# Review of a minibinder against a 4'-phosphopantetheinyl transferase domain

The starting design was a 64-residue minibinder, with strands joined by loops, that had no reliably modelled position on its target. That target was a 4'-phosphopantetheinyl transferase domain-containing protein from Alphaproteobacteria, possibly represented here by a single domain.

Target sequence: MYTLKYTTESPETMALLQKFCPEEGENISLKKSKRPSLSFRRAVVLALVRRLLIEEFHITLDQVSRVLIHREASGAPYLILPETSSLPSNFHISISHTGPWVAFILSDLKNPTTIDIEDSQKQRAFTEIASSIFSEQEQNYVERYGALGFYYLWGAKESLAKWYKQDLPFALGIDLKDQLPSPSQNSRCFIEYNHQKFLLTFLVNDTVLITTCKEQGK

Starting design: MDIRDIDPADVTPLPPDAELPAEAVLVAKDPSGEIRLYLDLDDPRYYYLLDADGRIYRVRRRRR

This is the structural model for those sequences.
């Protein structure tokens, strides 16, 4: 299992794209900004995946240039991998981005792990948002714990919905009730949803909250 | 959130060239998926309704 978080504001981003995703570098509309385009963020993720595959599996740059990220009808990403004895054939990928940040997780297809990232320092009208989209117990959690509580709930719902290959309206329909821990910089908990048990992990790194979700006991 | 609970008095049509706010997120849709409701995370006083023809309406959220 491999996890990576990256800021597109890094000074190395253009060199990364030129080396590992040159096919997108010709689209010069790819510009660094406070909120980069979806296509720019996707190109950076692909470049980072290709770099990781070279580093971990010692495949050639020519082989790795055949690595692609496509999407199912649901929107869930999947990898197109070249046939080579150096690569496993069974990677699951989950991708998240927020502002200039991108992140992904590679895991076993038989035990997929999903990811969500949020800017934990982004100020919002948290209680007003929560009153619109969260349950009463979840609204109390947001009122008690503020911004980090909001992002814990958001990240938990998003990563769990991704595990089911569902969208945000599905995620918002997930009522986590009182199952989440008091927020901190590093936490893990088990939750129950739809008669299945999941392990959630929470990590704040460089102000980004990283939430992961996988099914437990599978 | 149920789209059917929207009071027409709270709805303001936007110009044909209007776009959703940058921080608008999809929060509900009708059963066909053709009508979609977005919450503006930067200003949660408002929802935005996207109809089947691609027209956008601003909906003031009522608070009590």
């Amino acid at each position: 299992m491999y996890t990576l978080k990256y800021t597109t504001e890094s000074p190395e981003t253009m060199a990364l794209l030129q080396k590992f995703c040159p096919e997108e570098g010709e689209n010069i509309s790819l510009k660094k900004s406070k909120r980069p385009s979806l296509s720019f963020r996707r190109a950076v993720v692909l470049a980072l995946v290709r770099r990781l595959l070279i580093e971990e599996f010692h495949i050639t740059l020519d082989q790795v240039s055949r690595v692609l990220i496509h999407r199912e009808a649901s929107g869930a990403p999947y990898l197109i991998l070249p046939e080579t004895s150096s690569l496993p054939s069974n990677f699951h990928i989950s991708i998240s981005h927020t502002g200039p940040w991108v992140a992904f997780i590679l895991s076993d297809l038989k035990n997929p792990t999903t990811i969500d990232i949020e800017d934990s320092q982004k100020q919002r009208a948290f209680t007003e948002i929560a009153s619109s989209i969260f349950s009463e117990q979840e609204q109390n959690y947001v009122e008690r714990y503020g911004a980090l509580g909001f992002y814990y709930l958001w990240g938990a719902k998003e990563s769990l919905a991704k595990w089911y290959k569902q969208d945000l309206p599905f995620a918002l329909g997930i009522d986590l009730k009182d199952q989440l821990p008091s927020p901190s910089q590093n936490s893990r908990c088990f939750i129950e949803y739809n008669h299945q048990k999941f392990l959630l992990t929470f990590l704040v790194n460089d102000t980004v909250l990283i939430t992961t979700c996988k099914e437990q006991g599978k | 959130m149920d789209i059917r609970d929207i009071d027409p008095a709270d709805v303001t049509p936007l110009p044909p060239d209007a776009e959703l706010p940058a921080e608008a997120v999809l929060v509900a849709k009708d059963p066909s998926g053709e009508i979609r409701l977005y919450l503006d995370l930067d200003d949660p006083r408002y929802y935005y309704l996207l109809d089947a023809d691609g027209r956008i309406y601003r909906v003031r959220r009522r608070r009590r």

All structures and binding effects described here were computed, and none was measured in an experiment. Each mutant was made from and compared with the parent sequence, meaning the best design up to that point. Replacements always refer to the binder.

## 1. L39->I and P44->K

Predicted affinity fell with L39->I in strand 3 and P44->K in a loop. The first moved a side-chain branch closer to the backbone, and the second exchanged a rigid proline for a flexible, positive residue. Neither design could be placed reliably on the target, so contacts did not explain the decline. The pair was dropped.

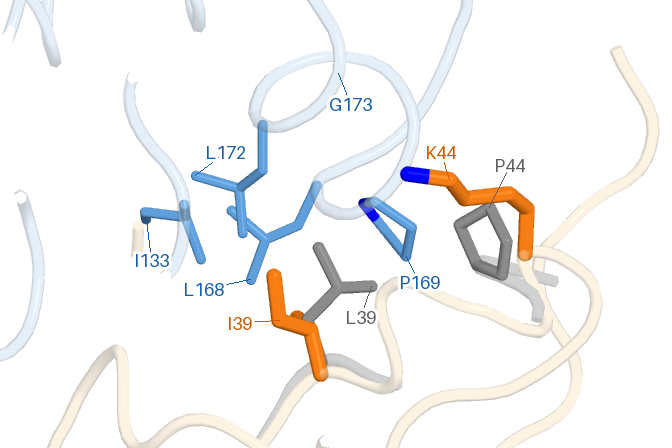
P44->K and L39->I near target I133, L168, P169, L172 and G173, with the old binder laid onto the new pose, old side chains in gray, new ones in orange and target residues in blue. Throughout, dashed lines are the polar contacts of just the one model drawn; a bond that most other predictions lack is treated as absent in the text.

## 2. R45->I

The loop replacement R45->I was predicted to impair binding. It traded a positive charge for a hydrophobic group, but the binder's placement remained uncertain and offered no explanation. The starting design stayed the parent sequence.

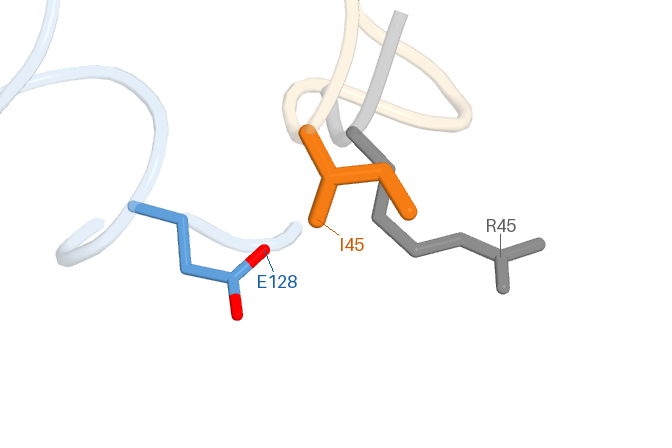
R45->I with target E128.

## 3. M1->V

Computed binding went up with M1->V at the binder's N-terminus. The binder now took a defined position, in which the shorter, branched V1 grazed S132 on a target helix. So light a contact did not readily account for the gain. This mutant became the parent sequence.

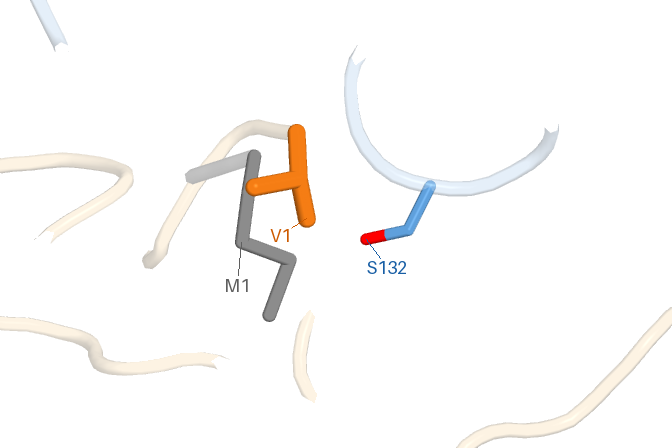
M1->V with target S132.

## 4. R4->A and Y47->F

Together, R4->A in a loop and Y47->F in strand 4 were predicted to be advantageous. Binder position 4 had no persistent contact with the target before or after. Removing the tyrosine hydroxyl cost position 47 its hydrogen bond to target S132, which the phenylalanine only brushed.

Meanwhile, binder R61 gained a hydrogen bond to S132 and gave up one to the backbone of target E128. The serine may have been freed for a better partner, although neither replacement was tested alone. Both were carried forward.

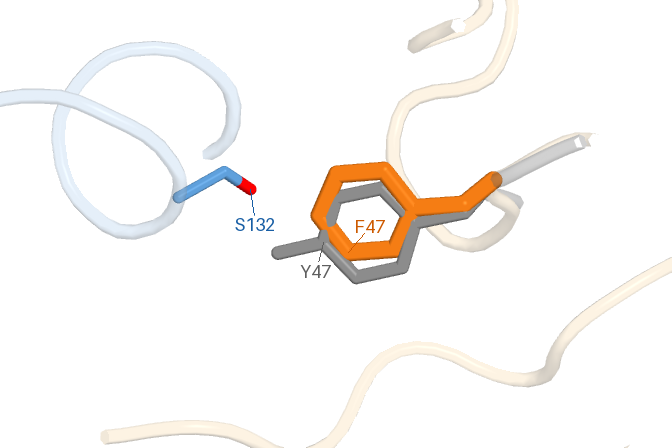
Y47->F with target S132.

## 5. A22->E, V25->A and I56->L

With A22->E, V25->A and I56->L, predicted affinity rose sharply. In a binder loop, A22 had made no lasting contact, whereas the longer, negative E22 lay against target R35 and formed a salt bridge with it. In strand 2, V25 had rested against target W154 and L168, and the smaller A25 kept only W154. Its binder neighbour L26 gained contact with target D167. Position 56, in strand 5, had no regular partner on the target in either form.

The new charge pair was a plausible contributor, as was a closer fit of strand 2, but their effects could not be separated. All three replacements entered the parent sequence.

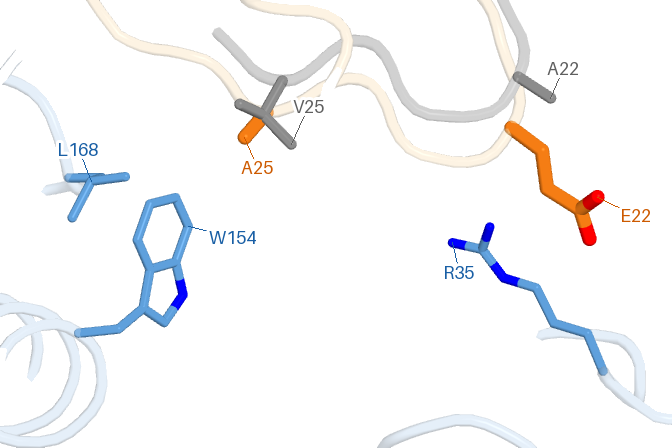
V25->A and A22->E with target R35, W154 and L168.

## 6. E23->T

The loop replacement E23->T was predicted to be severely damaging. Binder E23 had formed salt bridges with target R35 and R124, while the short, neutral threonine only skimmed R35. Binder E22 also lost its packing against R35.

Elsewhere, binder F47 settled against target S132 and binder R61 regained its hydrogen bond to the target E128 backbone, without making up the loss. The target's basic loops appeared to need an acidic partner here, and E23 was retained.

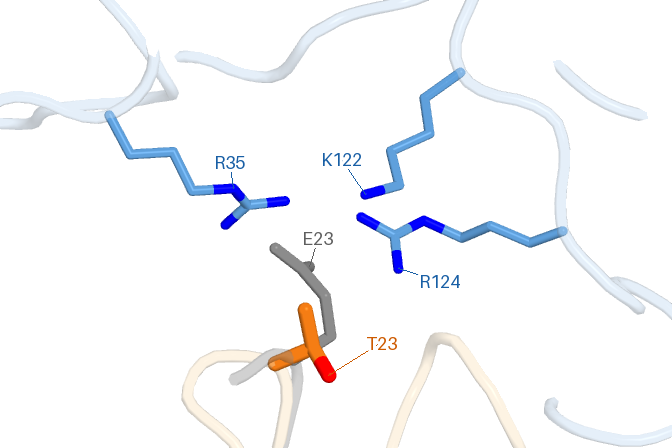
E23->T with target R35, K122 and R124.

## 7. E23->D, L26->R and K29->R

The modelled interface deteriorated greatly under E23->D, L26->R and K29->R. In the parent sequence, E23 had paired with target R35 and R124. Along strand 2, L26 had lain against target D167 and P169, and K29 had formed a salt bridge with D167.

The mutant had no dependable placement. A shorter acid, a charge in place of leucine and a bulkier basic group were all possible causes that this mutant could not distinguish. None was kept.

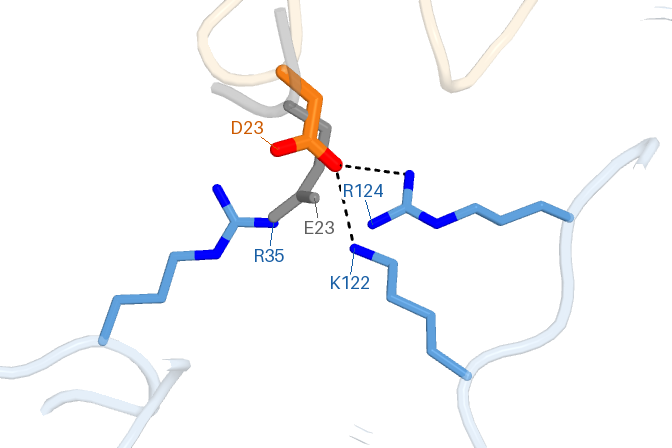
E23->D with target R35, K122 and R124.

## 8. L41->Q

Computed binding went down steeply with L41->Q. From its binder loop, L41 had nestled against target R124, I129 and W154, and with glutamine there the binder lost its defined position. A polar amide was probably a poor match for the largely nonpolar surfaces of the isoleucine, the tryptophan and the arginine's stalk. Leucine stayed.

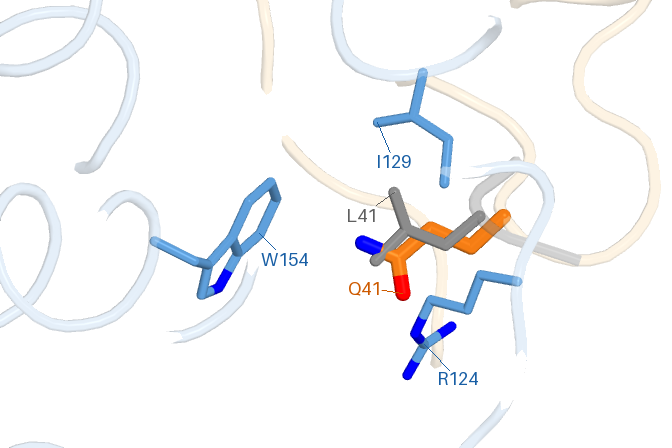
L41->Q laid onto the earlier design's pose, with target R124, I129 and W154.

## 9. E23->K and D42->G

Two loop replacements, E23->K and D42->G, were predicted to impair binding severely. Binder E23 had made salt bridges with target R35 and R124, and binder D42 with target K122 and R124. Reversing one charge and removing the other left no trustworthy binding arrangement, probably because the binder no longer complemented this basic patch. Glycine may also have loosened its loop. The mutant was discarded.

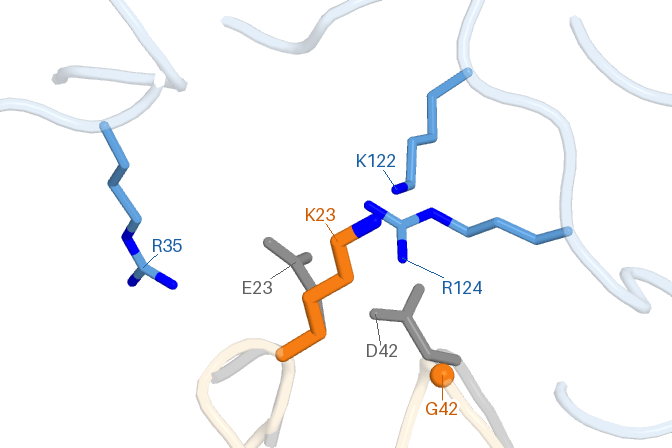
E23->K and D42->G laid onto the earlier design's pose, with target R35, K122 and R124.

## 10. V27->A

Predicted affinity fell a long way with V27->A in strand 2. The valine had fitted against target I133 and L172, whereas alanine made only glancing contact with those residues and target P169. This hydrophobic surface, formed by helical residues, seemed to need more bulk than a methyl group supplied. The parent sequence kept V27.

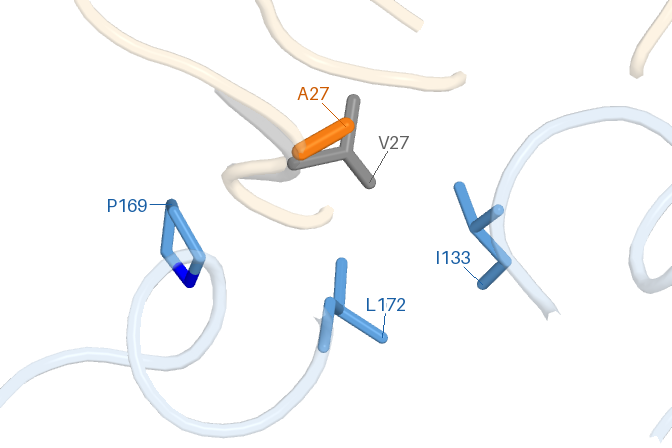
V27->A with target I133, P169 and L172.

## 11. E23->D

On its own, E23->D was predicted to be tolerated, with computed binding about unchanged. Aspartate kept the salt bridge to target R124 and paired with target K122 in place of R35. Set beside the threonine result, this suggested that negative charge mattered more than length. It also pointed to L26->R, K29->R or a combined effect as the cause of the loss in mutant 7. With no clear gain, E23 remained.

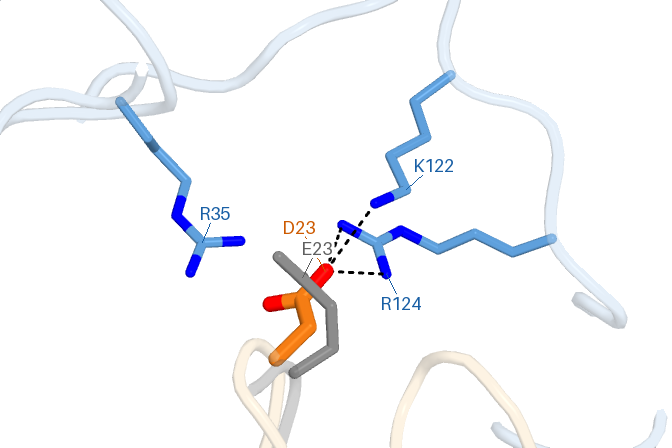
E23->D with target R35, K122 and R124.

## 12. V1->L, L39->Y and R61->H

Computed binding went down with V1->L, L39->Y and R61->H. Binder V1 had by now been resting against target S132, while leucine only brushed S132 and I133. In strand 3, Y39 preserved the leucine's contact with target I129, reached S132 and I133, and hydrogen-bonded to S132.

At binder loop position 61, the shorter, mostly neutral histidine kept the hydrogen bond to S132 but lost arginine's hydrogen bond to target S131 and its packing and salt bridge with target E128. Binder P44 also lost contact with target A125 and I129. These losses may have outweighed anything the tyrosine added, and the set was rejected.

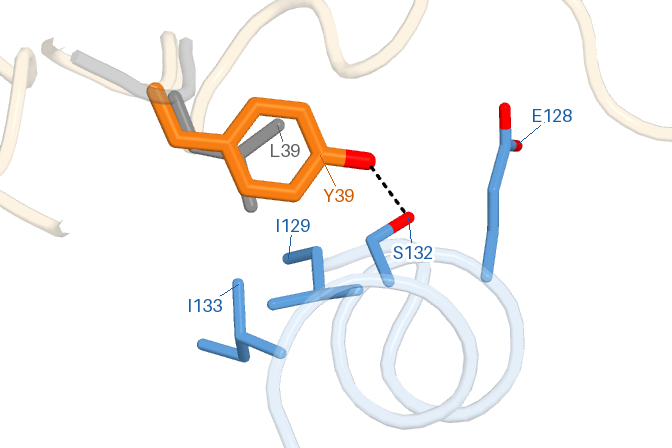
L39->Y with target E128, I129, S132 and I133.

## 13. V27->Y and F47->I

The strand replacements V27->Y and F47->I were predicted to be highly damaging. Binder V27 had sat against target I133 and L172, while binder F47 had only grazed target S132. The mutant could not be positioned with confidence. Tyrosine may have been too large for a site where alanine had seemed too small, though a contribution from F47->I could not be excluded. Neither was adopted.

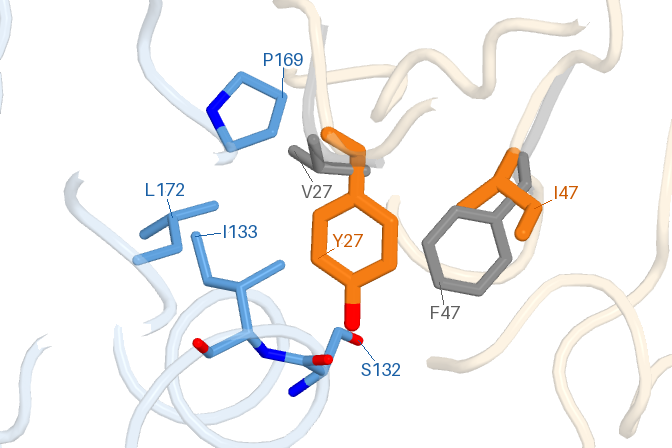
V27->Y and F47->I laid onto the earlier design's pose, with target S132, I133, P169 and L172.

## 14. K29->R and D42->K

With K29->R and D42->K, predicted affinity fell sharply, and the binder's placement became uncertain. Arginine preserved the charge with which binder K29 had engaged target D167. Lysine at position 42, however, put a positive charge where aspartate had paired with target K122 and R124. Repulsion was the simpler explanation, but K29->R had also appeared in mutant 7 and could not be assumed harmless. The parent sequence was unchanged.

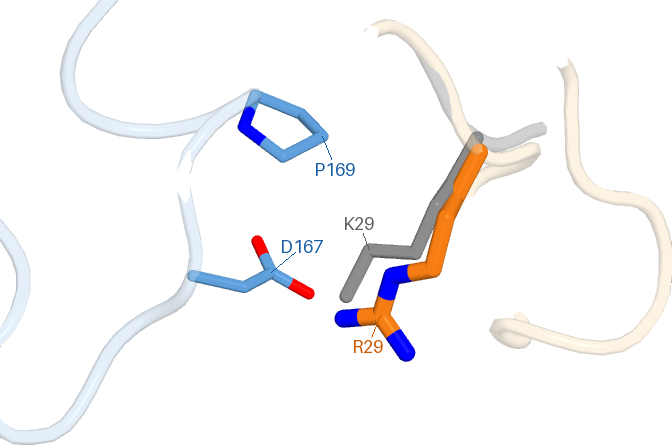
K29->R laid onto the earlier design's pose, with target D167 and P169.

## 15. E23->Y, L41->Y and F47->W

Introducing E23->Y, L41->Y and F47->W made the modelled interface deteriorate badly, leaving no well-defined complex. Binder position 23 lost the charge that had served target R35 and R124, and position 41 brought a broad ring to the leucine's site against target R124, I129 and W154. Tryptophan added bulk near target S132. Lost attraction and crowding were both plausible, and all three replacements were dropped.

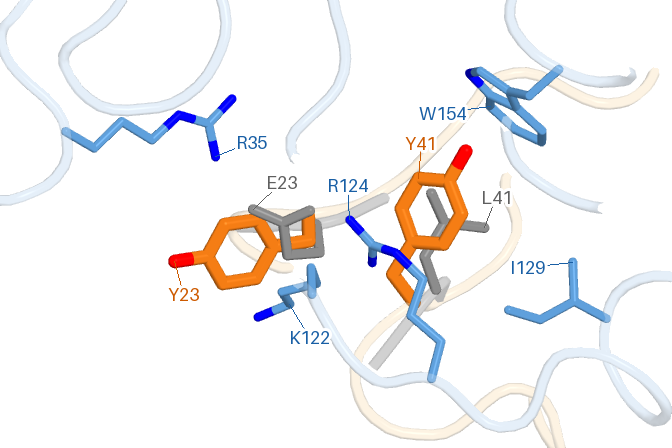
L41->Y and E23->Y laid onto the earlier design's pose, with target R35, K122, R124, I129 and W154.

## 16. K29->D, L39->R and P44->E

The combination of K29->D, L39->R and P44->E was predicted to impair binding greatly. Binder K29 had paired with target D167, L39 had leaned on target I129, and P44 had covered target A125, E128 and I129. No reliable placement survived. The new acids could have been repelled by D167 and E128, and arginine could have disrupted a hydrophobic contact, but no single cause was isolated. The mutant was not kept.

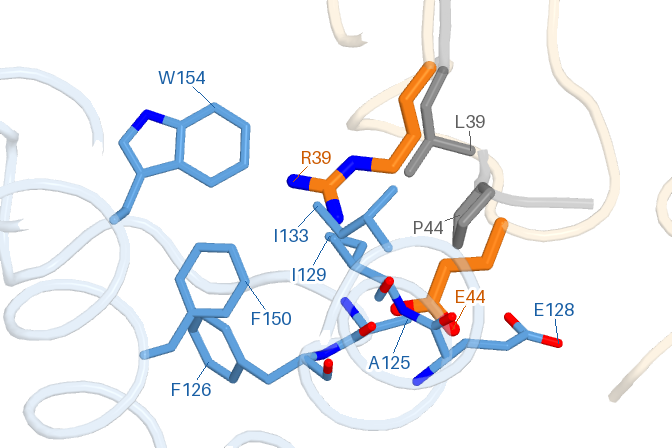
P44->E and L39->R laid onto the earlier design's pose, with target A125, F126, E128, I129, I133, F150 and W154.

## The resulting design

Mutant 5 was the best overall, carrying M1->V, R4->A, A22->E, V25->A, Y47->F and I56->L. Its predicted binding was far better than that of the starting design, and its interface was modelled with confidence.

Final sequence: VDIADIDPADVTPLPPDAELPEEAALVAKDPSGEIRLYLDLDDPRYFYLLDADGRLYRVRRRRR

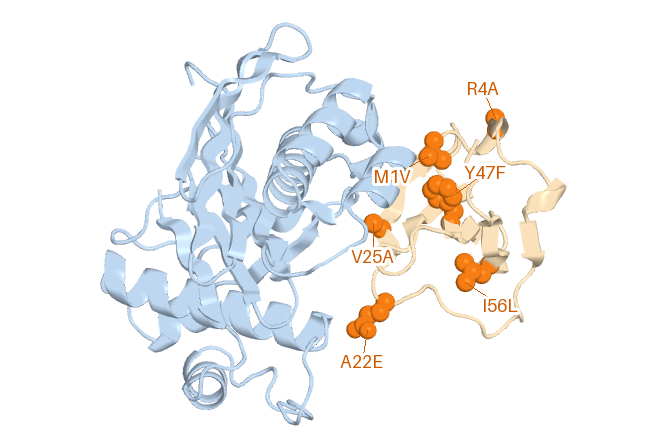
The whole final complex, with the target in pale blue, the binder in pale orange and side chains that differ from the start as orange spheres.

## What the predictions favored

The predictions favored acidic binder residues at positions 22, 23 and 42, facing target R35, K122 and R124. The evidence was clearest at position 23, where either acid served and threonine did not. They also favored medium-sized hydrophobic side chains, with binder V27 against target I133 and L172, and binder L41 against target R124, I129 and W154.

Binder A25, L26, L39 and P44 extended the nonpolar contact, while binder K29 and R61 supplied positive partners for target D167 and E128, respectively. These positions changed only in combinations, so their individual preferences were less certain. At the binder's N-terminus, beside target S132, valine was preferred to methionine.

The clearest things to avoid were removing the charge at position 23, shrinking V27 and making L41 polar. Combined replacements also argued, less directly, against large aromatic rings at positions 27 and 41, charges at positions 26, 39 and 44, and reversed charges at positions 23, 29 and 42.